Side-chain substitutions in a minibinder against a PilZ domain-containing protein

The binder covered a surface of loops and adjoining helical residues on its target, a PilZ domain-containing protein from Alphaproteobacteria. Nonpolar side chains and accessible backbone lay there among both acidic and basic groups. All structures and binding changes described here were predicted by a computational model, and none was measured.

Target sequence: MRKIDTNKANYVGLDQRLSPRSDVYCRLPFVLPDGRQEMCTCVNISADGLLMRYERGLEPGDLVIFRMPIVGRITAKVIWSLGGKTGVQFDRMIGVEDYLPMIRAMGARGDLN

Starting minibinder, 94 residues: SPLSESQWDRMAKIVKRIIEIAEKLGLSTSTLKELQEVVKNRGEPGAKEEAQEIVVALSYWYSDIFSRQGGDEESQRLQQEMLNFFQELEIILQ

Co-folded model of the target and the binder:
């Protein structure tokens, strides 16, 4: 929980690297910049971004499209990609009314069947 | 472990205050009222676990949103108060 500042201020760069994210560990379908459909593992998610594992590197600035439970299709920009981990920022913020059921759906499935 | 009646009562008070803060901030309260309903139904099987699930998700969501929003001093104070209440809920629900 954030009181501000203090011991988490050692991050440089994007807000997505701060701890306010839900851990979900969910397989997600997504579309690469060249249009191919792929699967990733979403590690955690926030209202405006997610961290995923995906075996190939992506380039900062690349646009990808996720198929999220509840939210549906959402476009995201790659912010960083390193070592099979990729952080992305959505093109919009997920409202709380969609976020809660999305988290439930992602957590209840773990892996999609 | 099960929560005592006094813990449930404290959570109900906290959720009511969170809803009041959200109203002052102009935020939707529908998910907060869902949490309030779970707390009212404390006798149902799994009520603690359901409340914990909701509190964790909402704590992250509000933390993220407030970290990105500006606002005058009053709004920032209310935001911090709300986050502090979510932290207290998380502690009760451990």
């Amino acid at each position: 929980m954030r009181k501000i500042d203090t011991n988490k201020a050692n991050y440089v760069g994007l807000d997505q690297r701060l701890s306010p994210r839900s851990d979900v560990y969910c397989r997600l379908p997504f579309v690469l910049p060249d249009g191919r459909q792929e699967m990733c593992t979403c590690v955690n998610i926030s209202a405006d971004g997610l961290l995923m594992r995906y075996e190939r590197g992506l380039e900062p600035g690349d646009l990808v499209i996720f198929r999220m439970p509840i939210v549906g299709r959402i476009t995201a920009k790659v912010i960083w990609s390193l070592g099979g981990k990729t952080g992305v920022q959505f093109d919009r913020m997920i409202g709380v009314e969609d976020y809660l059921p999305m988290i439930r759906a992602m957590g209840a499935r773990g892996d999609l069947n | 472990s099960p929560l005592s009646e006094s813990q449930w009562d404290r959570m109900a008070k906290i959720v009511k205050r969170i809803i009041e803060i959200a109203e002052k901030l102009g935020l939707s309260t529908s998910t907060l009222k869902e949490l309030q309903e779970v707390v009212k139904n404390r006798g149902e099987p799994g009520a603690k676990e359901e409340a914990q699930e909701i509190v964790v998700a909402l704590s992250y969501w509000y933390s993220d949103i407030f970290s990105r929003q500006g606002g005058d001093e009053e709004s920032q104070r209310l935001q911090q108060e709300m986050l502090n209440f979510f932290q207290e809920l998380e502690i009760i629900l451990q």

The binder's third helix supplied most of the starting contacts. Its Trp61 lay against target Ala47, Gly95, Val96 and Tyr99 and hydrogen-bonded to the backbone of target Ile94. Binder Glu34, Glu50 and Glu53 formed salt bridges with target Arg104, while binder Arg68 paired with target Asp48. Each mutant was made from, and compared with, the best binder so far, termed the template.

1. Ile54Tyr replaced a third-helix isoleucine that rested against target Leu100 and Arg104. The substitution was predicted to weaken binding, and the starting design remained the template. The mutant could not be placed reliably on the target, so its contacts were unknown. The larger ring may have been hard to accommodate in this particular background.

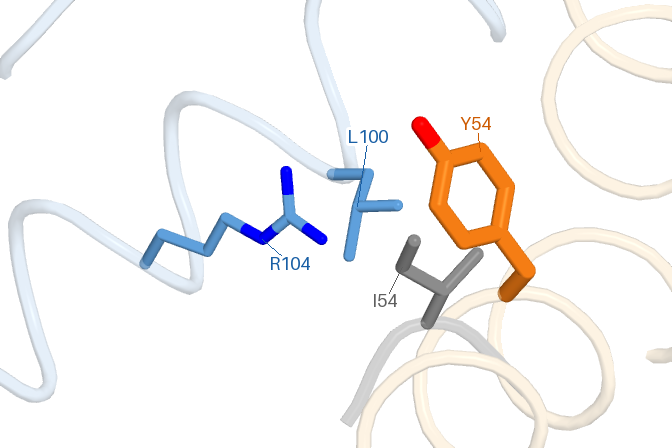
Ile54Tyr beside target Leu100 and Arg104, with the old side chain in gray, the new one in orange and target residues in blue. Dashes in these pictures mark polar contacts in a single prediction; the text counts only contacts that most of the models share.

2. Tyr62Ile + Gln87Phe altered the third and fourth helices at positions with no persistent target contact. Predicted binding weakened, and the pair was set aside. No dependable binding arrangement emerged, and the effects of the two substitutions could not be separated.

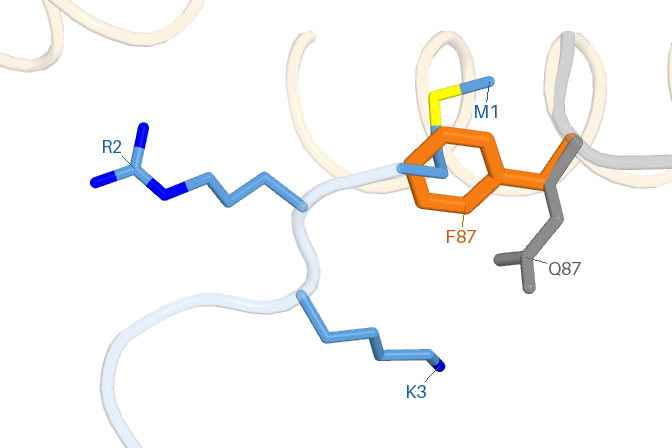
Gln87Phe near target Met1, Arg2 and Lys3, with the mutant overlaid on the template's pose.

3. Gln87Ile changed only the fourth-helix glutamine, which had no regular partner on the target. The model predicted weaker binding, so glutamine stayed. The mutant's placement was uncertain, and the contacts offered no explanation for the loss.

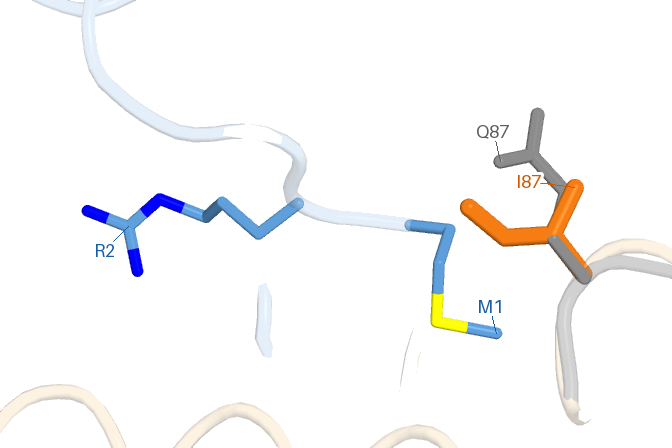
Gln87Ile near target Met1 and Arg2, with the mutant superimposed on the template's pose.

4. Asn84Tyr put an aromatic ring at another fourth-helix position lacking a lasting target contact. It was predicted to weaken binding and was not retained. Again the complex could not be modelled with confidence, leaving the cause unresolved.

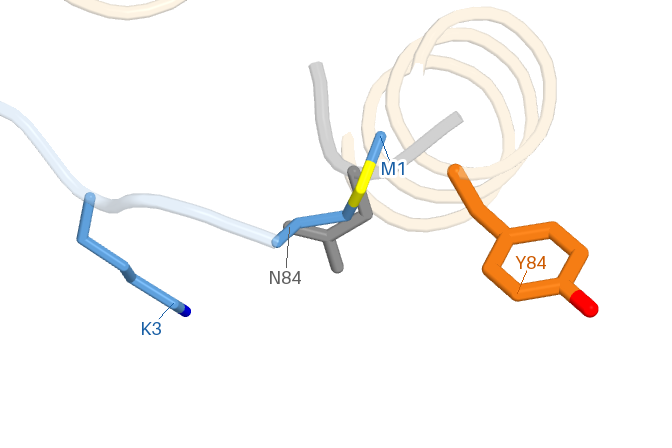
Asn84Tyr shown with target Met1 and Lys3.

5. Asp64Val removed a third-helix aspartate that hydrogen-bonded to the backbone of target Ala47 and sat close to the similarly charged target Asp48. This substitution was predicted to strengthen binding, and the mutant became the template. The binder shifted, with valine resting against Ala47. Relief of charge repulsion, together with the nonpolar contact, probably outweighed the lost hydrogen bond.

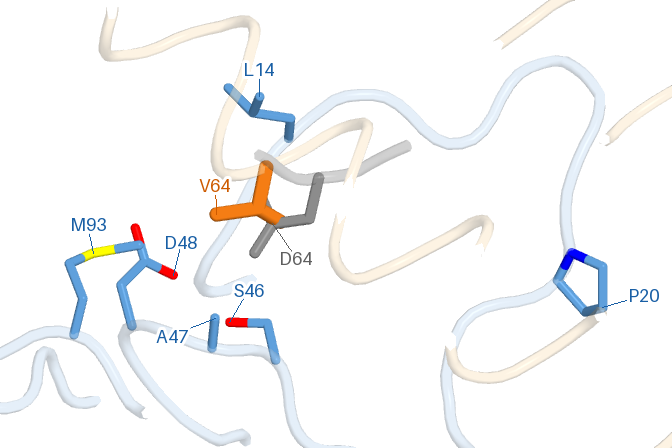
Asp64Val among target Ser46, Ala47, Asp48 and Met93.

6. Glu53Gln neutralized a third-helix glutamate that lay against target Arg104 and formed a salt bridge with it. Computed binding weakened, so glutamate was kept. In the shifted complex, glutamine only grazed target Arg104 and Ala108. Because the two side chains are similar in size, the missing negative charge was the likely cause.

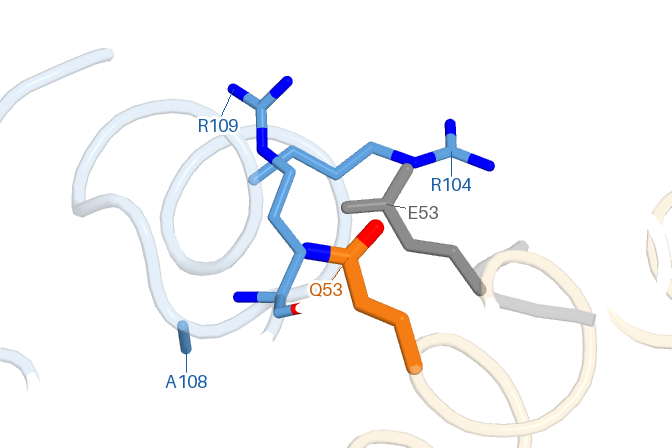
Glu53Gln with target Arg104, Ala108 and Arg109.

7. Tyr60Asn exchanged a third-helix ring, which leaned on target Arg21 in the template, for a small amide. The model predicted stronger binding, and asparagine was carried forward. It made only glancing contact with target Arg21 and Tyr99, and the binder changed position. Removing the ring may have let the helix settle more favorably against the target's loops.

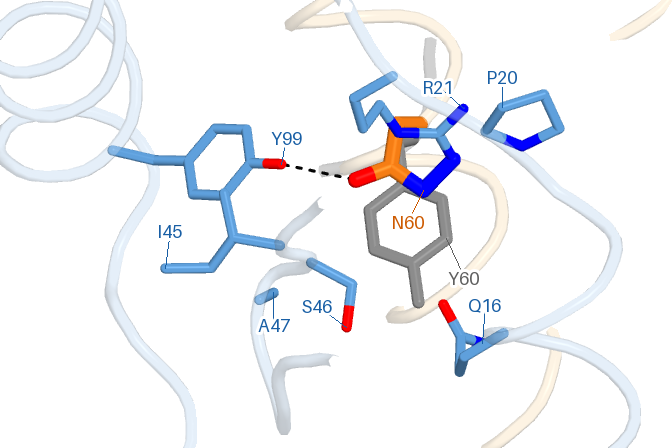
Tyr60Asn near target Pro20, Arg21, Ala47 and Tyr99.

8. Asn60Ile placed a branched nonpolar side chain where asparagine had brushed target Arg21 and Tyr99. Predicted binding was essentially unchanged, and the template kept asparagine. Isoleucine lay against target Pro20, Arg21 and Ser22, but binder Val64 lost its contact with target Ala47. The gain at one position may have been offset by the loss a helical turn away.

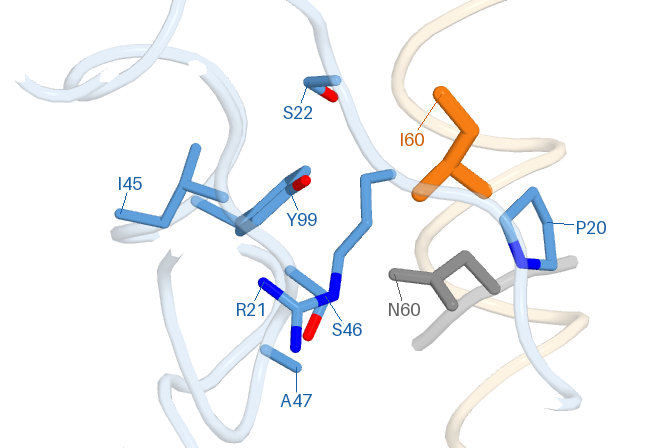
Asn60Ile beside target Pro20, Arg21, Ser22 and Tyr99.

9. Ala57Met + Val64Tyr enlarged two third-helix residues: the alanine touched target Tyr99, and the valine touched target Ala47 and Asp48. Together they were predicted to weaken binding greatly, and neither was kept. No reliable complex was obtained. Crowding along the helix's contact face was plausible, although it could not be assigned to either substitution alone.

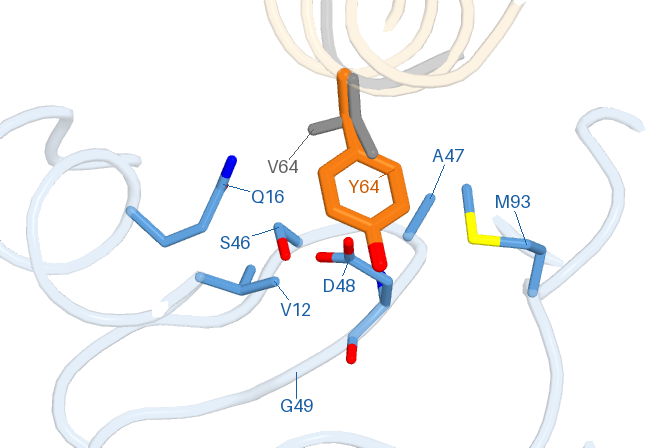
Val64Tyr near target Ala47, Asp48 and Met93, with the mutant overlaid on the template's pose.

10. Glu34Asp shortened a second-helix side chain that formed a salt bridge with target Arg104. This left predicted binding about level, and the template stood. Aspartate made no consistent target contact, while the binder shifted and its Glu53 gained contact with target Leu100. The bridge from position 34 seemed dispensable, perhaps because other acidic residues could still engage the arginine.

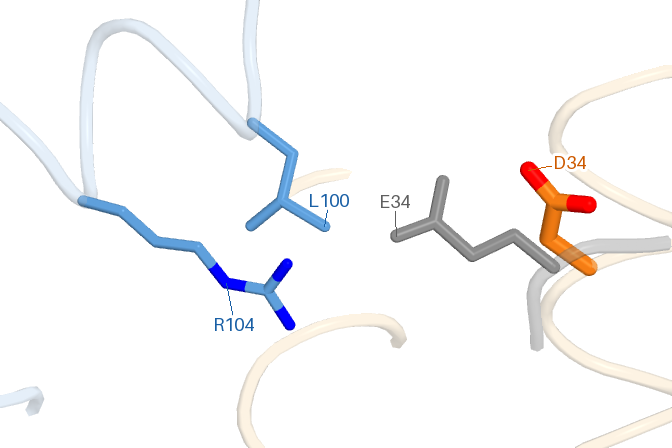
Glu34Asp with target Leu100 and Arg104.

11. Ile54Ala trimmed the isoleucine resting on target Leu100 to a methyl group. The model predicted little change in binding, and isoleucine was retained. Alanine still reached Leu100, although the salt bridge between binder Glu34 and target Arg104 disappeared. The bulk of isoleucine was apparently not essential to this contact.

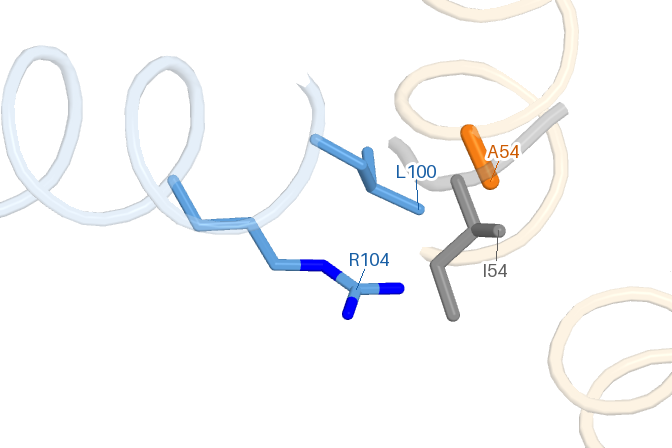
Ile54Ala facing target Leu100 and Arg104.

12. Ile54Tyr + Glu90Lys replaced the isoleucine against target Leu100 and reversed the charge of a fourth-helix residue with no sustained target contact. The pair was predicted to strengthen binding, and both entered the template. Tyrosine lay on Leu100, while lysine found no regular partner. As the binder shifted, its Ala57 reached target Leu100 and its Val64 reached target Ser19; its Thr31 loosened from target Val96, and its Glu34 lost the bridge to target Arg104. Ile54Tyr alone had fared worse in the starting design, so the difference could have reflected the intervening substitutions at positions 60 and 64, the lysine, or both.

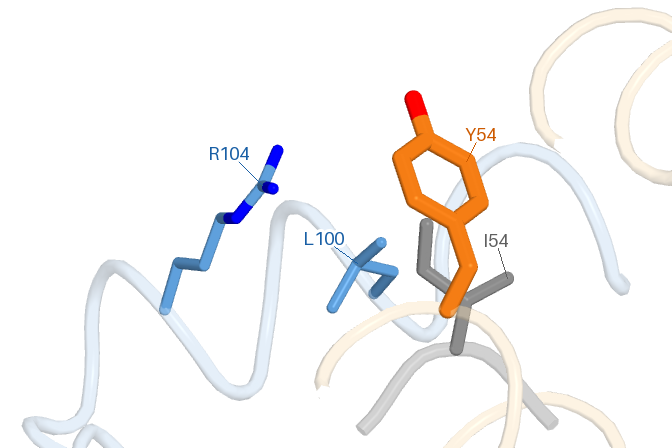
The Ile54Tyr substitution of the pair, beside target Leu100 and Arg104.

13. Gln52Tyr + Val64Tyr changed a third-helix glutamine without stable target contacts and the valine that touched target Ser19, Ala47, Asp48 and Met93. Predicted binding weakened sharply, and the pair was dropped. Binder Tyr52 remained unengaged, whereas Tyr64 lay against target Ser46 and Asp48 and hydrogen-bonded to the latter. Binder Ser30 lost its hydrogen bond to target Glu97. Tyrosine at position 64 had now featured in two large losses, suggesting a poor fit, though neither mutant isolated it.

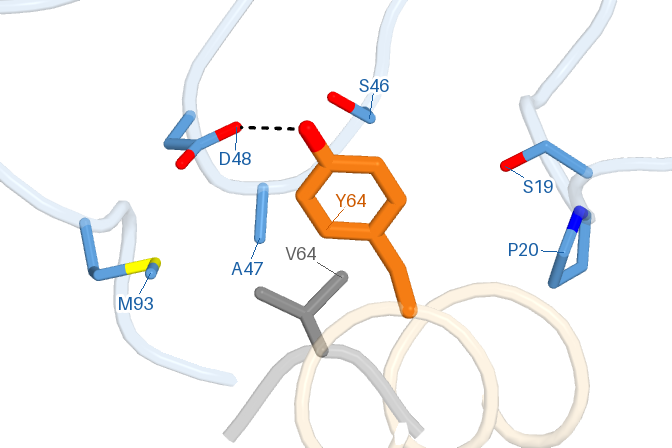
Val64Tyr among target Ser19, Ser46, Ala47, Asp48 and Met93.

14. Asn60Phe replaced an asparagine that, in this template, touched target Pro20 and hydrogen-bonded to target Ser22. A large weakening of binding was predicted, and asparagine stayed. Phenylalanine kept only the Pro20 contact, and binder Val64 parted from target Ser19 and Ala47. Since tyrosine had also been unfavorable here and isoleucine tolerated, aromatic bulk was a likelier cause than lost polarity.

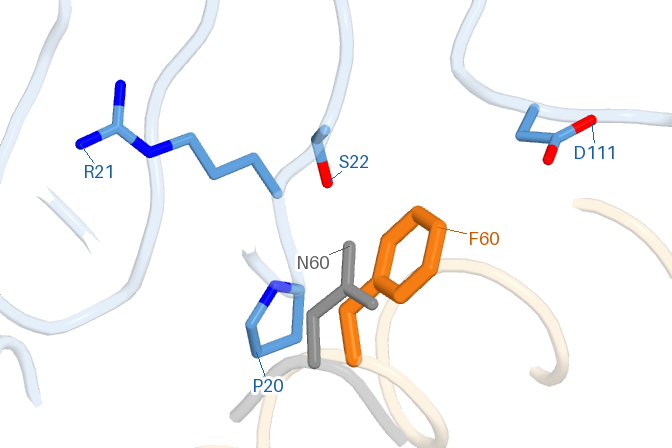
Asn60Phe next to target Pro20, Arg21 and Ser22.

15. Ser30Lys introduced a positive charge in the second helix, where serine hydrogen-bonded to target Glu97. Modelled binding held roughly steady, and the substitution was not adopted. Lysine lay along Glu97 and formed a salt bridge with it. The cost of ordering and partly dehydrating a long charged side chain may have cancelled the attraction.

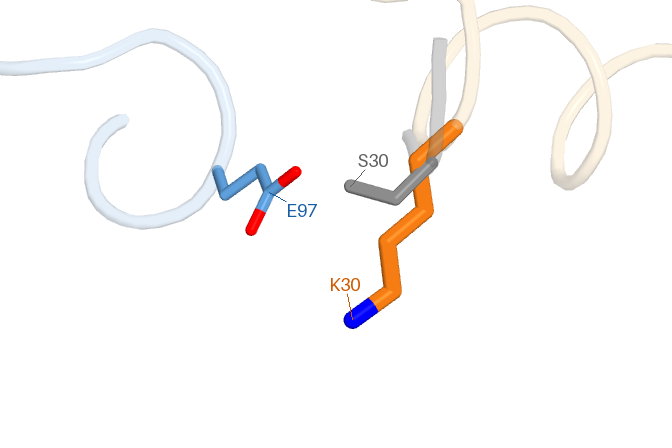
Ser30Lys opposite target Glu97.

16. Val64His put a polar ring in place of the valine contacting target Ser19, Ala47, Asp48 and Met93. It was predicted to weaken binding, so valine remained. Histidine hydrogen-bonded to target Ser19 and Asp48 and also touched target Ser46, but no longer met Ala47 or Met93. A compact nonpolar fit appeared to matter more here than added hydrogen bonds.

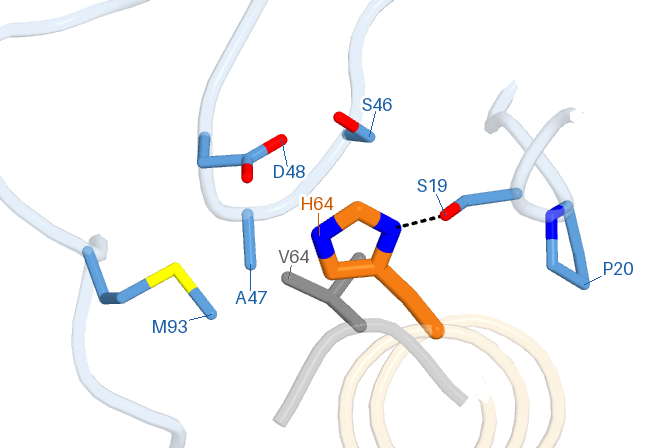
Val64His with target Ser19, Ser46, Ala47, Asp48 and Met93.

17. Thr31Trp enlarged a second-helix residue that only skimmed target Val96 and Glu97. The model predicted much weaker binding, and threonine was kept. Tryptophan lay against target Val96, Leu100 and Pro101 and hydrogen-bonded to the Val96 backbone, while binder Tyr54, Leu58 and Asn60 gained contacts. However, binder Trp61 left target Ala47, and hydrogen bonds from binder Ser28 and Asn60 to target Glu97 and Ser22, respectively, were lost. The large ring may have made its own contacts at the expense of the fit elsewhere.

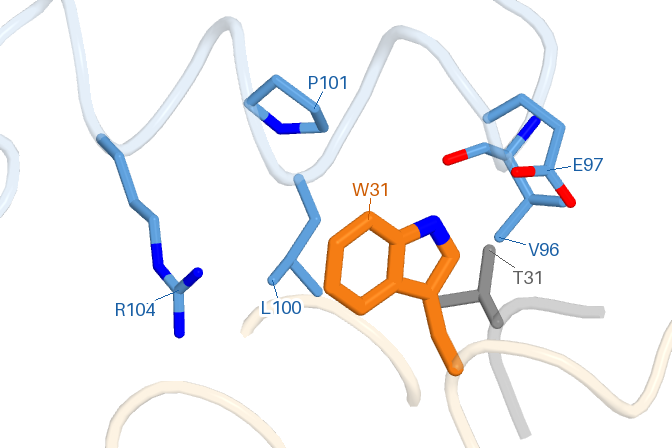
Thr31Trp near target Val96, Glu97, Leu100 and Pro101.

18. Ser30Arg exchanged the serine hydrogen-bonded to target Glu97 for arginine. No appreciable change in binding was predicted, and the template kept serine. Arginine rested on Glu97 and formed a salt bridge, while binder Val64 lost contact with target Ser19. As with lysine, an ion pair here seemed to offer no net advantage.

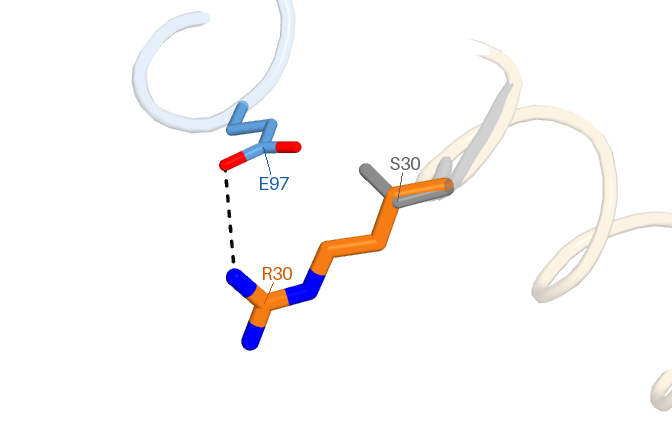
Ser30Arg beside target Glu97, with the template overlaid on the mutant's pose.

19. Ile65Leu moved the branch point of a third-helix side chain that lay against target Met93. The substitution was predicted to strengthen binding and was retained. Leucine still contacted Met93, while hydrogen bonds were lost from binder Ser28 and Ser30 to target Glu97 and from binder Asn60 to target Ser22. These contacts did not explain the gain, which might have come from leucine's greater helix propensity or a better match to the methionine's shape.

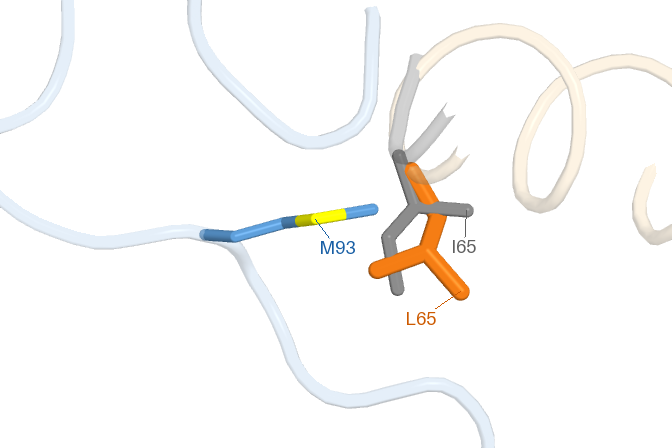
Ile65Leu against target Met93.

The best design overall carried Ile54Tyr + Tyr60Asn + Asp64Val + Ile65Leu + Glu90Lys. It was predicted to bind far more strongly than the starting design, through a confidently modelled interface.

Final sequence: SPLSESQWDRMAKIVKRIIEIAEKLGLSTSTLKELQEVVKNRGEPGAKEEAQEYVVALSNWYSVLFSRQGGDEESQRLQQEMLNFFQELKIILQ

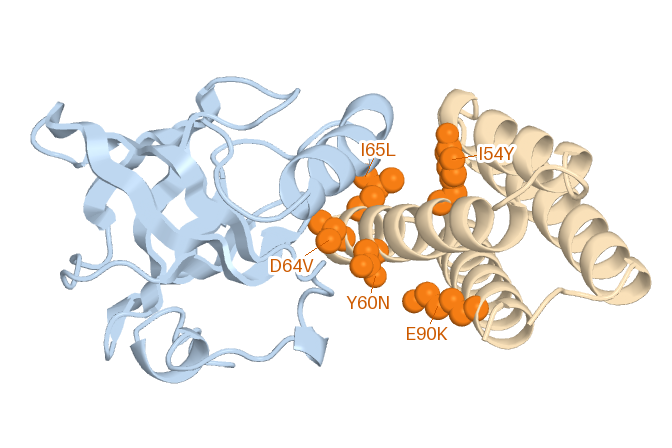
The final complex, with the target in pale blue, the binder in pale orange and side chains that differ from the start as orange spheres.

Taken together, the predictions favored an interface carried by the binder's third helix, with a nonpolar center and salt bridges at both ends. Binder Trp61, which was never varied, contacted target Ala47, Met93, Gly95, Val96 and Tyr99 and hydrogen-bonded to the Ile94 backbone. Nearby, the model preferred a compact valine at binder position 64 against target Ala47, Asp48 and Met93, leucine at 65 against Met93, and a nonaromatic residue at 60 beside target Pro20. Binder Ala57 and Tyr54 covered target Leu100, although tyrosine was favored only together with Glu90Lys in a later template. At the ends, binder Glu50 and Glu53 paired with target Arg104, and binder Arg68 with target Asp48. Of these three charges only that of Glu53 was tested, and it appeared worth keeping.

The predictions disfavored an acid or a ring at binder position 64, aromatic side chains at 60, tryptophan at 31 and, for unclear reasons, the more hydrophobic replacements tried at 84 and 87. Salt bridges from positions 30 and 34 made little predicted difference, and extra contacts at one position brought no benefit when they cost Trp61 or Val64 its hold on target Ala47.